# Designing a nanobody against UPF0102 protein CSA52_01955

The target is UPF0102 protein CSA52_01955, from Pseudomonadota.

Target sequence: MRRKGQEAEGIAESFLIEAGLSPIKRNYYCKCGEIDLIMSDKESLVFVEVRFRNNTDHGTPLESITSSKQRKIIRAAKNYLTRYHLWDRQCRIDAIGIDKKKDGSLHFDWQKNAICE

Starting nanobody, numbered sequentially along the chain: EVQLVESGGGLVQAGESLRLSCAASGSLGRNYQAGWYRQPPGKQREGVAAIIFRDETIYAESVKGRFAISKANAKNTVYLQMNSLRPEDTAVYYCKVARRGDQYWGQGTQVTVSS

Predicted complex (target, then binder):
């Protein structure tokens, strides 16, 4: 699971860079949770949850993230902002799903601002 | 275009309380971040408190347990309740709101705490 997750995170990061985001950090951990990717979109901080999915439709990336996991993501983002004194920055939490098709191609489902009010 | 107006500042004695208000000229909706910042005399502006996504709050260590940030979305207003004030809390206090890639600042309100 960890090796497969690291590959998915790299794939998602590359996709997001091509879409115009700049990388900051992978795999931010704290005791309250973790963030798969931290990116910037101009002046905004973007916390990204990466979901690797099979090629069957299981809904949106947000729908595959439990309420408990969402709370952990929020707590880790708060921890990052507090620790690095970045809470004056505009920020959002995105989710990105990656589906590997049978022909080996990838499909990306990027939900901007997936975890919000 | 959103304009922010702070109020509630003034001169108080150490140990007293103040409540700052930051009223927006238009609807902010529910998906915005808000914060209070202060600039003490002769020092750089510093963060005091913030509300981020899902109403999570962050506080500067120097104000934890004494200050509380909140928002009343129906009134398009952000508040800072300041309890147990100390002379070192003396500063101009600024409200900030961020949404949809834009950020807005108020003009500031003076808070002076005398011993």
């Amino acid at each position: 699971m960890r090796r497969k997750g690291q590959e998915a995170e790299g794939i998602a990061e590359s996709f997001l860079i091509e879409a115009g985001l700049s990388p900051i950090k992978r795999n931010y951990y704290c005791k309250c949770g973790e963030i798969d990717l931290i990116m910037s979109d101009k002046e905004s901080l973007v916390f990204v949850e990466v979901r690797f999915r099979n090629n069957t439709d299981h809904g949106t990336p947000l729908e595959s993230i439990t309420s408990s996991k969402q709370r952990k993501i929020i707590r880790a983002a708060k921890n990052y902002l507090t620790r690095y004194h970045l809470w004056d920055r505009q920020c959002r939490i995105d989710a990105i799903g990656i589906d590997k098709k049978k022909d080996g191609s990838l499909h990306f489902d990027w939900q901007k601002n997936a975890i919000c009010e | 275009e959103v304009q922010l107006v702070e109020s509630g500042g003034g001169l108080v004695q150490a140990g007293e309380s103040l409540r700052l208000s930051c009223a927006a000229s238009g609807s902010l909706g529910r998906n915005y971040q808000a914060g209070w910042y202060r600039q003490p005399p002769g020092k750089q502006r510093e963060g005091v408190a913030a509300i981020i996504f899902r109403d999570e709050t962050i506080y500067a260590e120097s104000v934890k347990g004494r200050f509380a940030i909140s928002k009343a979305n129906a009134k398009n207003t952000v508040y800072l309740q300041m309890n147990s004030l100390r002379p070192e809390d003396t500063a101009v206090y600024y409200c900030k709101v961020a949404r949809r890639g834009d950020q807005y600042w108020g003009q500031g309100t003076q808070v002076t705490v005398s011993s």

All structures and outcomes here come from computational prediction, not measurement, and real binding may differ.

## Q33T/D102Y

Each variant is compared with its parent, the best design so far, which here is the starting nanobody. The binder's Q33, in CDR1, hydrogen-bonds to the backbone of target C91, while D102, in CDR3, only grazes target Q90.

Q33T/D102Y is predicted to impair binding severely, and the variant has no reliable placement on the target. Threonine may be too short to reach the backbone as glutamine does, though the bulky tyrosine could also be responsible. The parent stays.

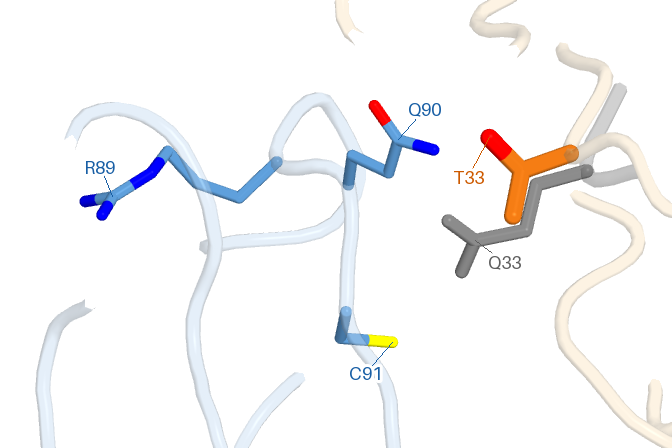
Q33T beside target R89, Q90 and C91, with the old side chain in gray, the new one in orange and target residues in blue. Each close-up shows one of several predicted models, with close polar atoms joined by dashes; a bond that most other predictions lack is treated as absent in the text.

## F53Y/I58F

Both changes lie in CDR2. The binder's F53 sits among target F47, I74, A77, C91 and I93, a nonpolar patch formed by a helix and strands. Its I58 rests against target K78 and W87.

The pair is computed to be highly unfavorable and is dropped. No trustworthy complex emerges. Tyrosine may bury a hydroxyl without a hydrogen-bond partner, or phenylalanine may crowd the space at 58.

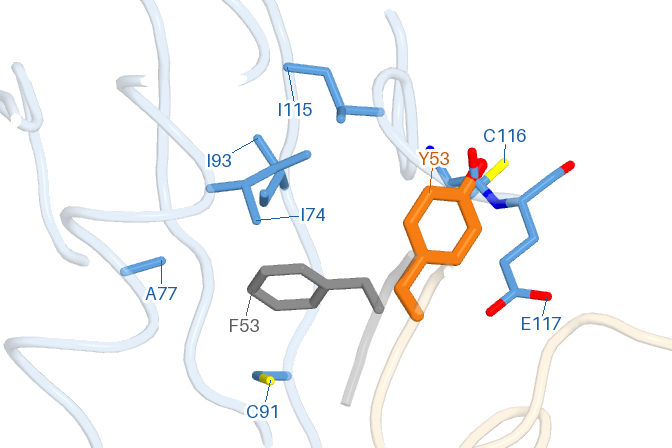
F53Y, with the variant laid onto the parent's pose, among target I74, A77, C91, I93 and I115 to E117.

## R30H/G101L

The binder's R30, in CDR1, brushes target E117. In CDR3, G101 hydrogen-bonds through its backbone to target Q90.

This variant is predicted to bind far more weakly, so the parent stands. Its position on the target is uncertain. Glycine permits backbone shapes that leucine disfavors, which could matter for the bond to Q90, but losing a positive charge near E117 is another candidate.

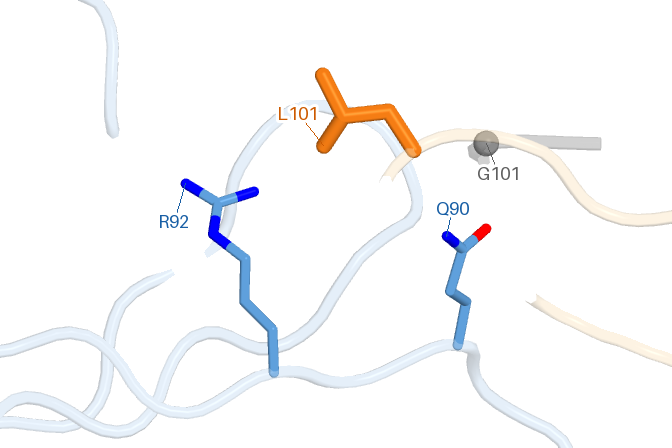
G101L near target Q90 and R92.

## R54H

The binder's R54, in CDR2, hydrogen-bonds to target Q70 and the backbone of C116, and lies against I74 and C116.

R54H is predicted to be harmful and is not kept. Histidine still meets I74 and now touches E117, with which it shares a backbone-to-backbone hydrogen bond. The binder's D102 also gains a backbone bond to target Q90. Both of arginine's hydrogen bonds are gone, however, and the ring probably occupies the site without making up for them.

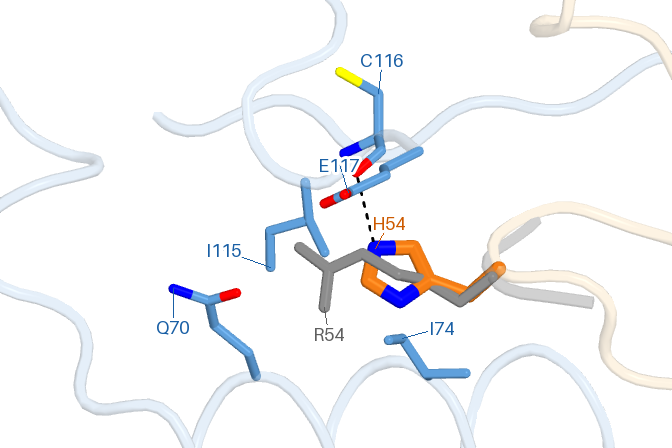
R54H with target Q70, I74, I115, C116 and E117.

## Q33I/E56S

Here isoleucine replaces the binder's Q33, which bonds to the backbone of target C91. Serine replaces E56, a CDR2 residue that touches target I74 and K78 and forms a salt bridge with the lysine.

Together they are predicted to impair binding, and neither carries forward. I33 contacts target Q90 and C91, but its side chain cannot hydrogen-bond. S56 bonds to K78 and E117 without supplying a charge. Contacts shift elsewhere too: the binder's F53 gains a backbone bond to E117, while R54 loses its bond to Q70. The lost glutamine bond and salt bridge are both plausible costs.

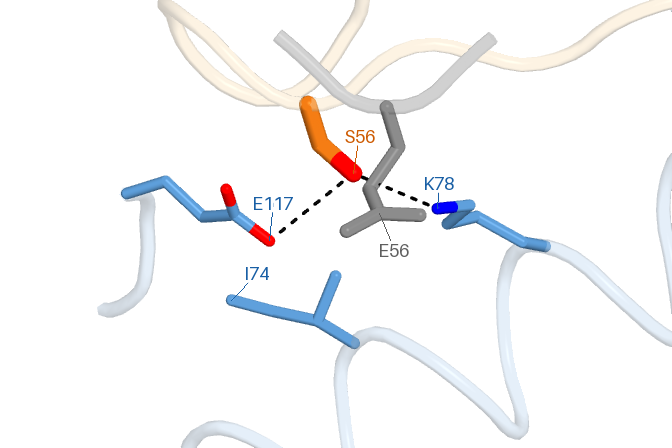
E56S with target I74, K78 and E117.

## R100Y/D102L

The binder's R100 and D102 are charged CDR3 residues that make only glancing contact with target Q90.

R100Y/D102L is computed to be unfavorable, leaving the parent in place. Y100 remains peripheral and L102 makes a backbone hydrogen bond to Q90. In the binder's framework, Y37 and A60 gain contacts with target W87. These gains do not explain the result.

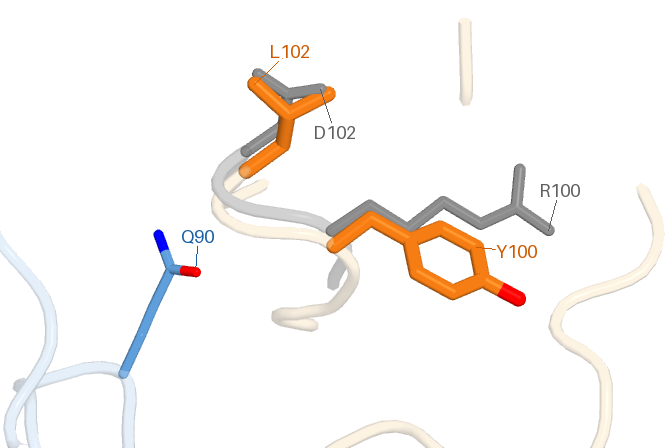
R100Y and D102L beside target Q90.

## D55R/I58L

In CDR2, the binder's D55 holds a negative charge close to target E117, the acidic last residue of the target sequence. I58 lies against target K78 and W87.

This variant is predicted to bind more tightly and becomes the parent. R55 rests against E117 and forms a salt bridge with it, turning a likely repulsion into an attraction. L58 keeps the same partners as isoleucine. Elsewhere, the binder's A60 reaches W87 and N73 bonds to E117, while I52 loses touch with K78. The charge reversal is the most obvious explanation, although leucine may contribute.

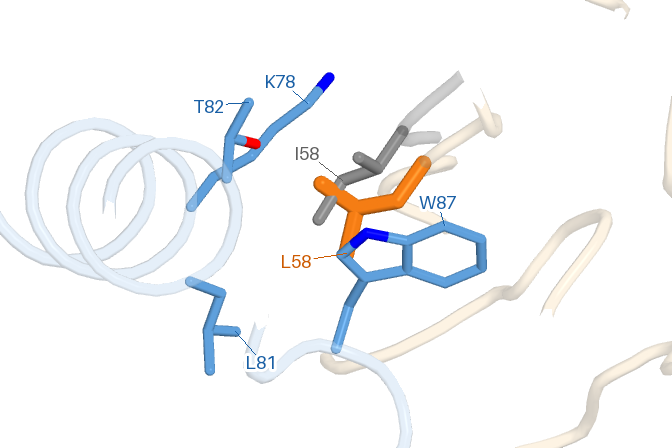
I58L with target K78, L81, T82 and W87.

## R30V/Q33K

In the new parent, the binder's R30 lies against target E117. Q33 touches target Q90 and hydrogen-bonds to the backbones of R89 and C91.

The combination is predicted to be severely damaging and is discarded. No dependable binding arrangement is found. Glutamine's amide can both donate and accept hydrogen bonds, whereas lysine's amine only donates. Like threonine and isoleucine, lysine may therefore be a poor match for this stretch of backbone, though losing R30 could matter as well.

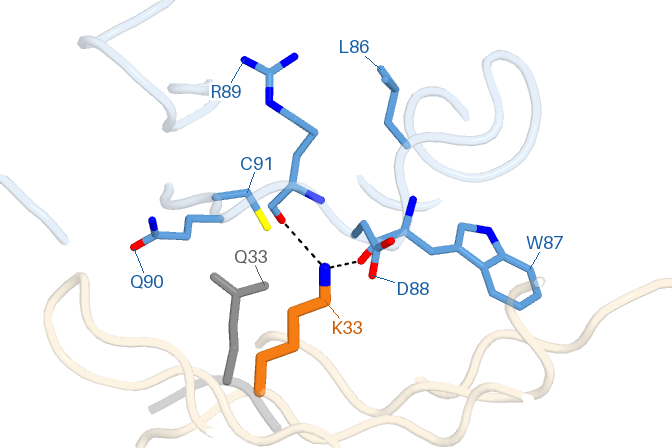
Q33K beside target residues L86 to C91.

## T57A/Y59V

The binder's T57, in CDR2, uses its backbone to hydrogen-bond to target K78. Nearby, Y59 skims target W87.

Shrinking both is predicted to impair binding, so the parent is retained. A57 preserves the backbone bond, and V59 has no lasting target contact. Farther away, the binder's R30, N31 and R54 lose contacts with target E117, C116 and Q70, respectively. This suggests a shift in how the loops sit.

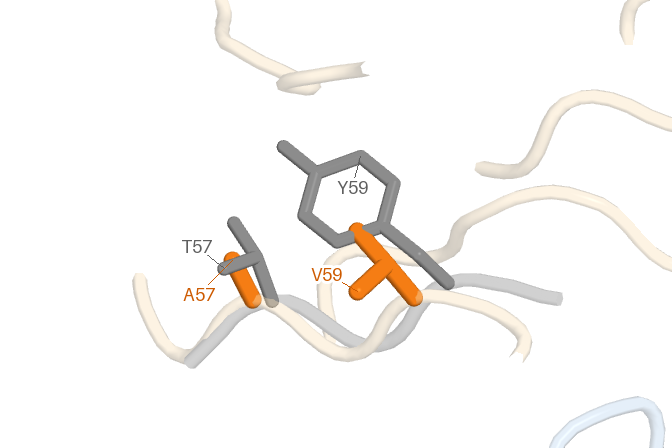
T57A and Y59V, with no target residue near enough to draw.

## T57V

This change swaps the hydroxyl of the binder's T57 for a methyl group, at the position whose backbone bonds to target K78.

T57V is computed to be unfavorable and is set aside. The backbone bond survives, but the binder's R30 and N73 lose hold of target E117, and N31 leaves C116. Local contacts offer no explanation. Since both alanine and valine lack the hydroxyl, it may help shape the binder's own loop.

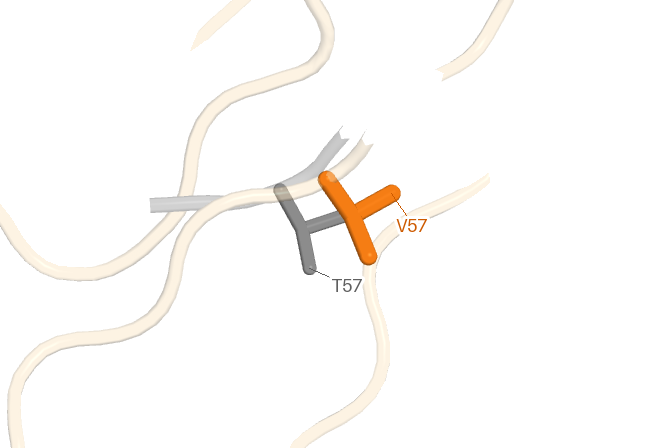
T57V, with no target residue within drawing range.

## F53Y/L58D

The binder's F53 now nestles among target F47, A77, C91, R92 and I93, and L58 contacts target K78 and W87.

F53Y/L58D is predicted to bind much more weakly and goes no further. The model cannot place it with confidence. Both variants containing F53Y behave this way, which casts suspicion on the hydroxyl. Each also alters position 58, however, and aspartate would put a charge against the tryptophan where a nonpolar side chain had been.

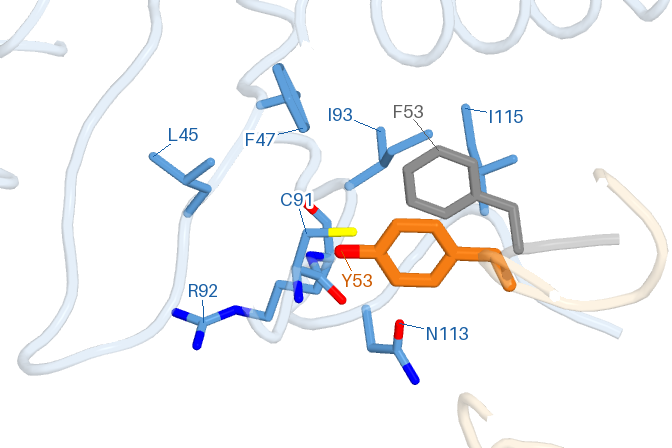
F53Y, with the variant laid onto the parent's pose, among target L45, F47, C91, R92, I93, N113 and I115.

## R55H/E56Y

These neighbors in the binder each form a salt bridge, R55 with target E117 and E56 with target K78. E56 also touches target I74.

Replacing both is predicted to be very harmful, and the parent stays. H55 makes no steady contact, while Y56 keeps I74 but loses the bridge to K78. The binder's R30, N31 and R54 also lose contacts. Removing both charge pairs probably outweighs the gains, which are L58 reaching target L81 and Q103 bonding to target E43.

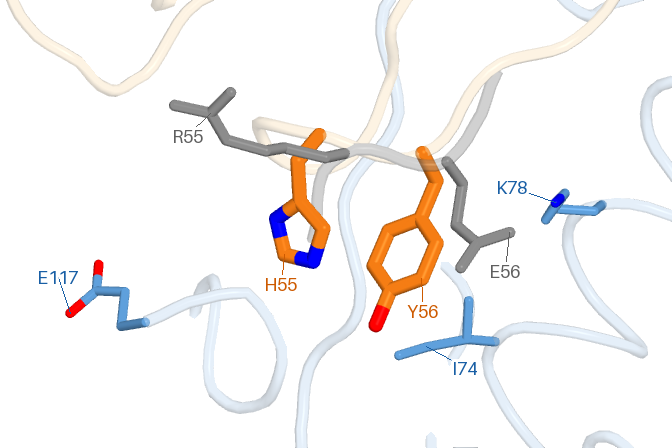
R55H and E56Y with target I74, K78 and E117.

## R54L/Y59M

The binder's R54 hydrogen-bonds to target Q70 and the C116 backbone, and lies along I115 and C116. Y59 has only a light contact with target W87.

These changes are predicted to be damaging and are not adopted. L54 touches C116 and E117 without arginine's hydrogen bonds, and M59 has no persistent partner. The binder's K71 also loses a salt bridge to E117. Like histidine, leucine may take up room here while giving too little back, though M59 could share the blame.

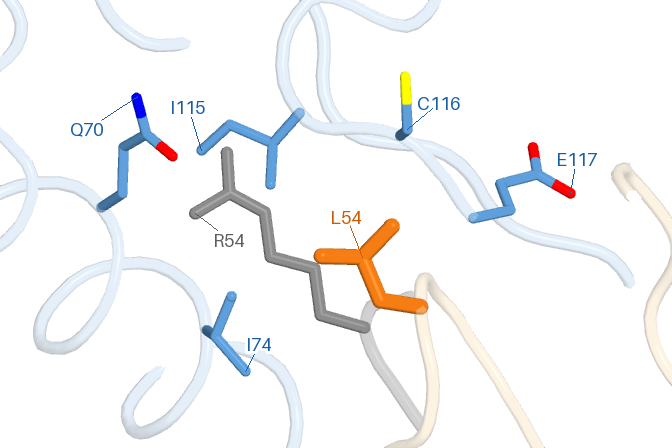
R54L with target Q70, I74, I115, C116 and E117.

## A98F

The binder's A98, in CDR3, sets its methyl group against Q90 in a target loop.

A98F is predicted to be advantageous, and this variant takes over as parent. The ring contacts both R89 and Q90, although the binder's G101 loses its backbone bond to Q90. Long polar side chains have nonpolar stems, and the ring probably covers surface that alanine cannot reach. As the only change, it can take the credit.

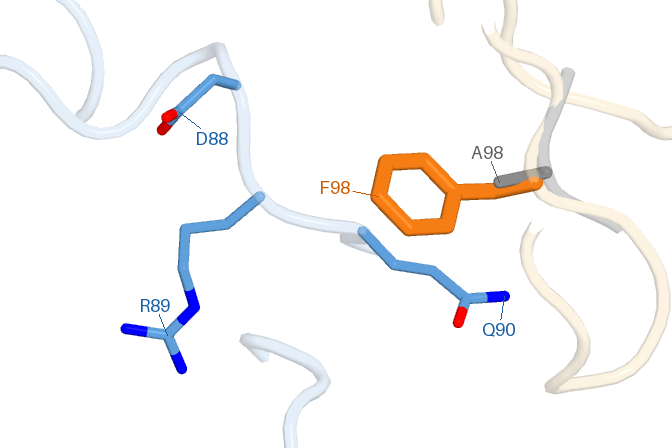
A98F with target D88, R89 and Q90.

## R55S/Q103R

The binder's R55 forms a salt bridge with target E117, while Q103, in CDR3, has no regular contact with the target.

The variant is predicted to bind more weakly, so neither change is kept. S55 hydrogen-bonds to E117, the binder's N73 loses its bond to that residue, and R103 just reaches target E43. Trading a salt bridge for a neutral hydrogen bond is a likely cost in this parent.

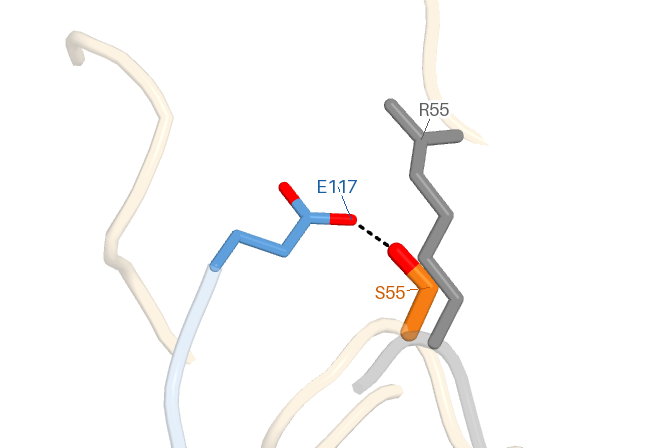
R55S beside target E117.

## R54G/R55S

This variant removes both adjacent arginines from CDR2. R54 bonds to target Q70 and the C116 backbone, and R55 pairs with target E117.

R54G/R55S is predicted to improve binding and becomes the parent. G54 only brushes C116 and E117, and S55 rests against E117. The binder's K71 and N73 lose their links to E117, but F53 gains a backbone-to-backbone hydrogen bond with it, and Y37 bonds to the backbone of target W87.

Because R55S is also in the previous variant, glycine is the likelier source of the gain, though it is never tested alone. Unlike histidine or leucine, it frees space and loosens the backbone, which may let the loop settle against the end of the target chain well enough to offset the lost bonds.

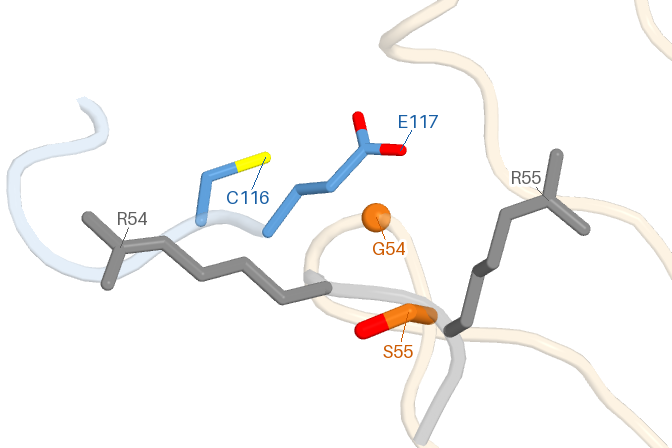
R54G and R55S, with the old binder laid onto the new pose, beside target C116 and E117.

## R99K/Q103R

In CDR3, the binder's R99 has no stable target contact, and Q103 lightly touches target D88.

The pair is predicted to be tolerated, with no clear gain, so the parent remains. K99 stays out of contact, while R103 forms a salt bridge with target E43. A bridge at the rim may add little because water solvates both charges well.

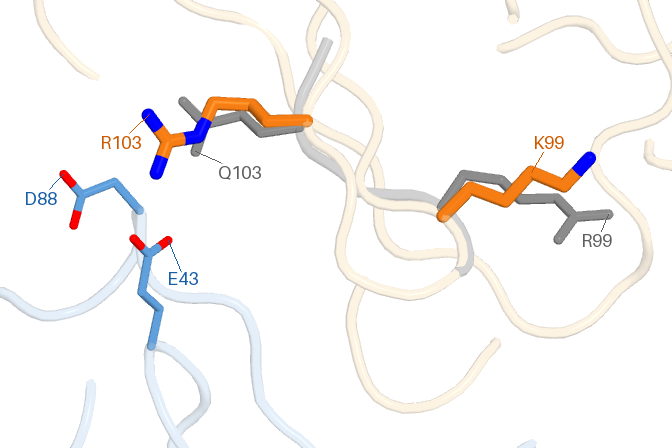
R99K and Q103R with target E43 and D88.

## R99K

Here the only change is lysine for the binder's R99, which makes no sustained contact with the target.

R99K is predicted to be harmless but no better, and is not carried forward. Lysine keeps the charge and likewise finds no partner. The similar outcomes with and without Q103R suggest that the bridge to target E43 contributes little.

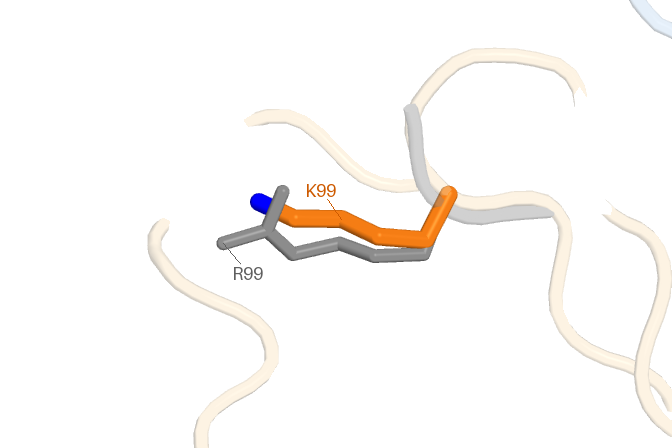
R99K, with no target residue close enough to show.

## The final design

The best design is the R54G/R55S variant, which differs from the start by R54G/D55S/I58L/A98F. It is predicted to bind far more tightly than the starting nanobody, and its interface is modelled with confidence.

Final sequence: EVQLVESGGGLVQAGESLRLSCAASGSLGRNYQAGWYRQPPGKQREGVAAIIFGSETLYAESVKGRFAISKANAKNTVYLQMNSLRPEDTAVYYCKVFRRGDQYWGQGTQVTVSS

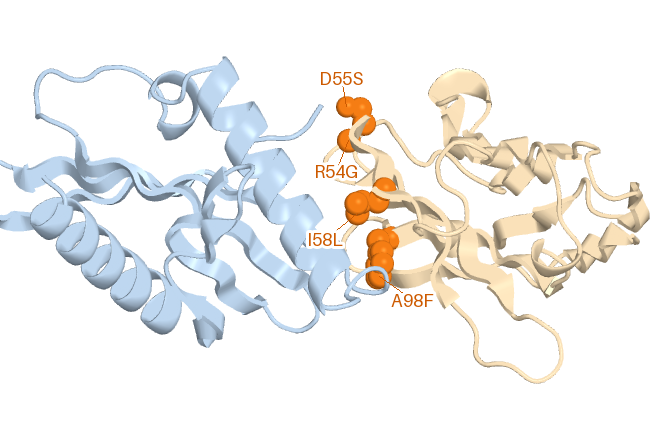
The final complex, with the target in pale blue, the binder in pale orange and the side chains that differ from the start as orange spheres.

## What this target wants from a binder

The predictions favor a nonpolar center in CDR2, with binder F53 among target F47, A77, C91, R92 and I93, and L58 against target K78, L81 and W87. Beside these, they favor an acidic E56 to pair with K78, and threonine at 57. Variants with tyrosine at 53, or phenylalanine or aspartate at 58, fare very poorly, although those changes are only seen in combination.

Along target W87 to C91, the modelled interface relies on hydrogen bonds to the backbone from binder Q33, Y37 and K96. Every variant replacing Q33 is computed to be worse, always alongside another change. An aromatic ring at binder position 98, covering target D88 to Q90, has the cleanest support, because its predicted benefit comes from a single change.

Near target C116 and E117, the predictions favor a small, flexible pair, G54 with S55. When arginine occupies 54, they prefer arginine at 55 too. They argue against histidine or leucine at 54 and a negative charge at 55. At the CDR3 rim, the changes tried at 99, 100, 102 and 103 bring no predicted gain, even when they add a contact.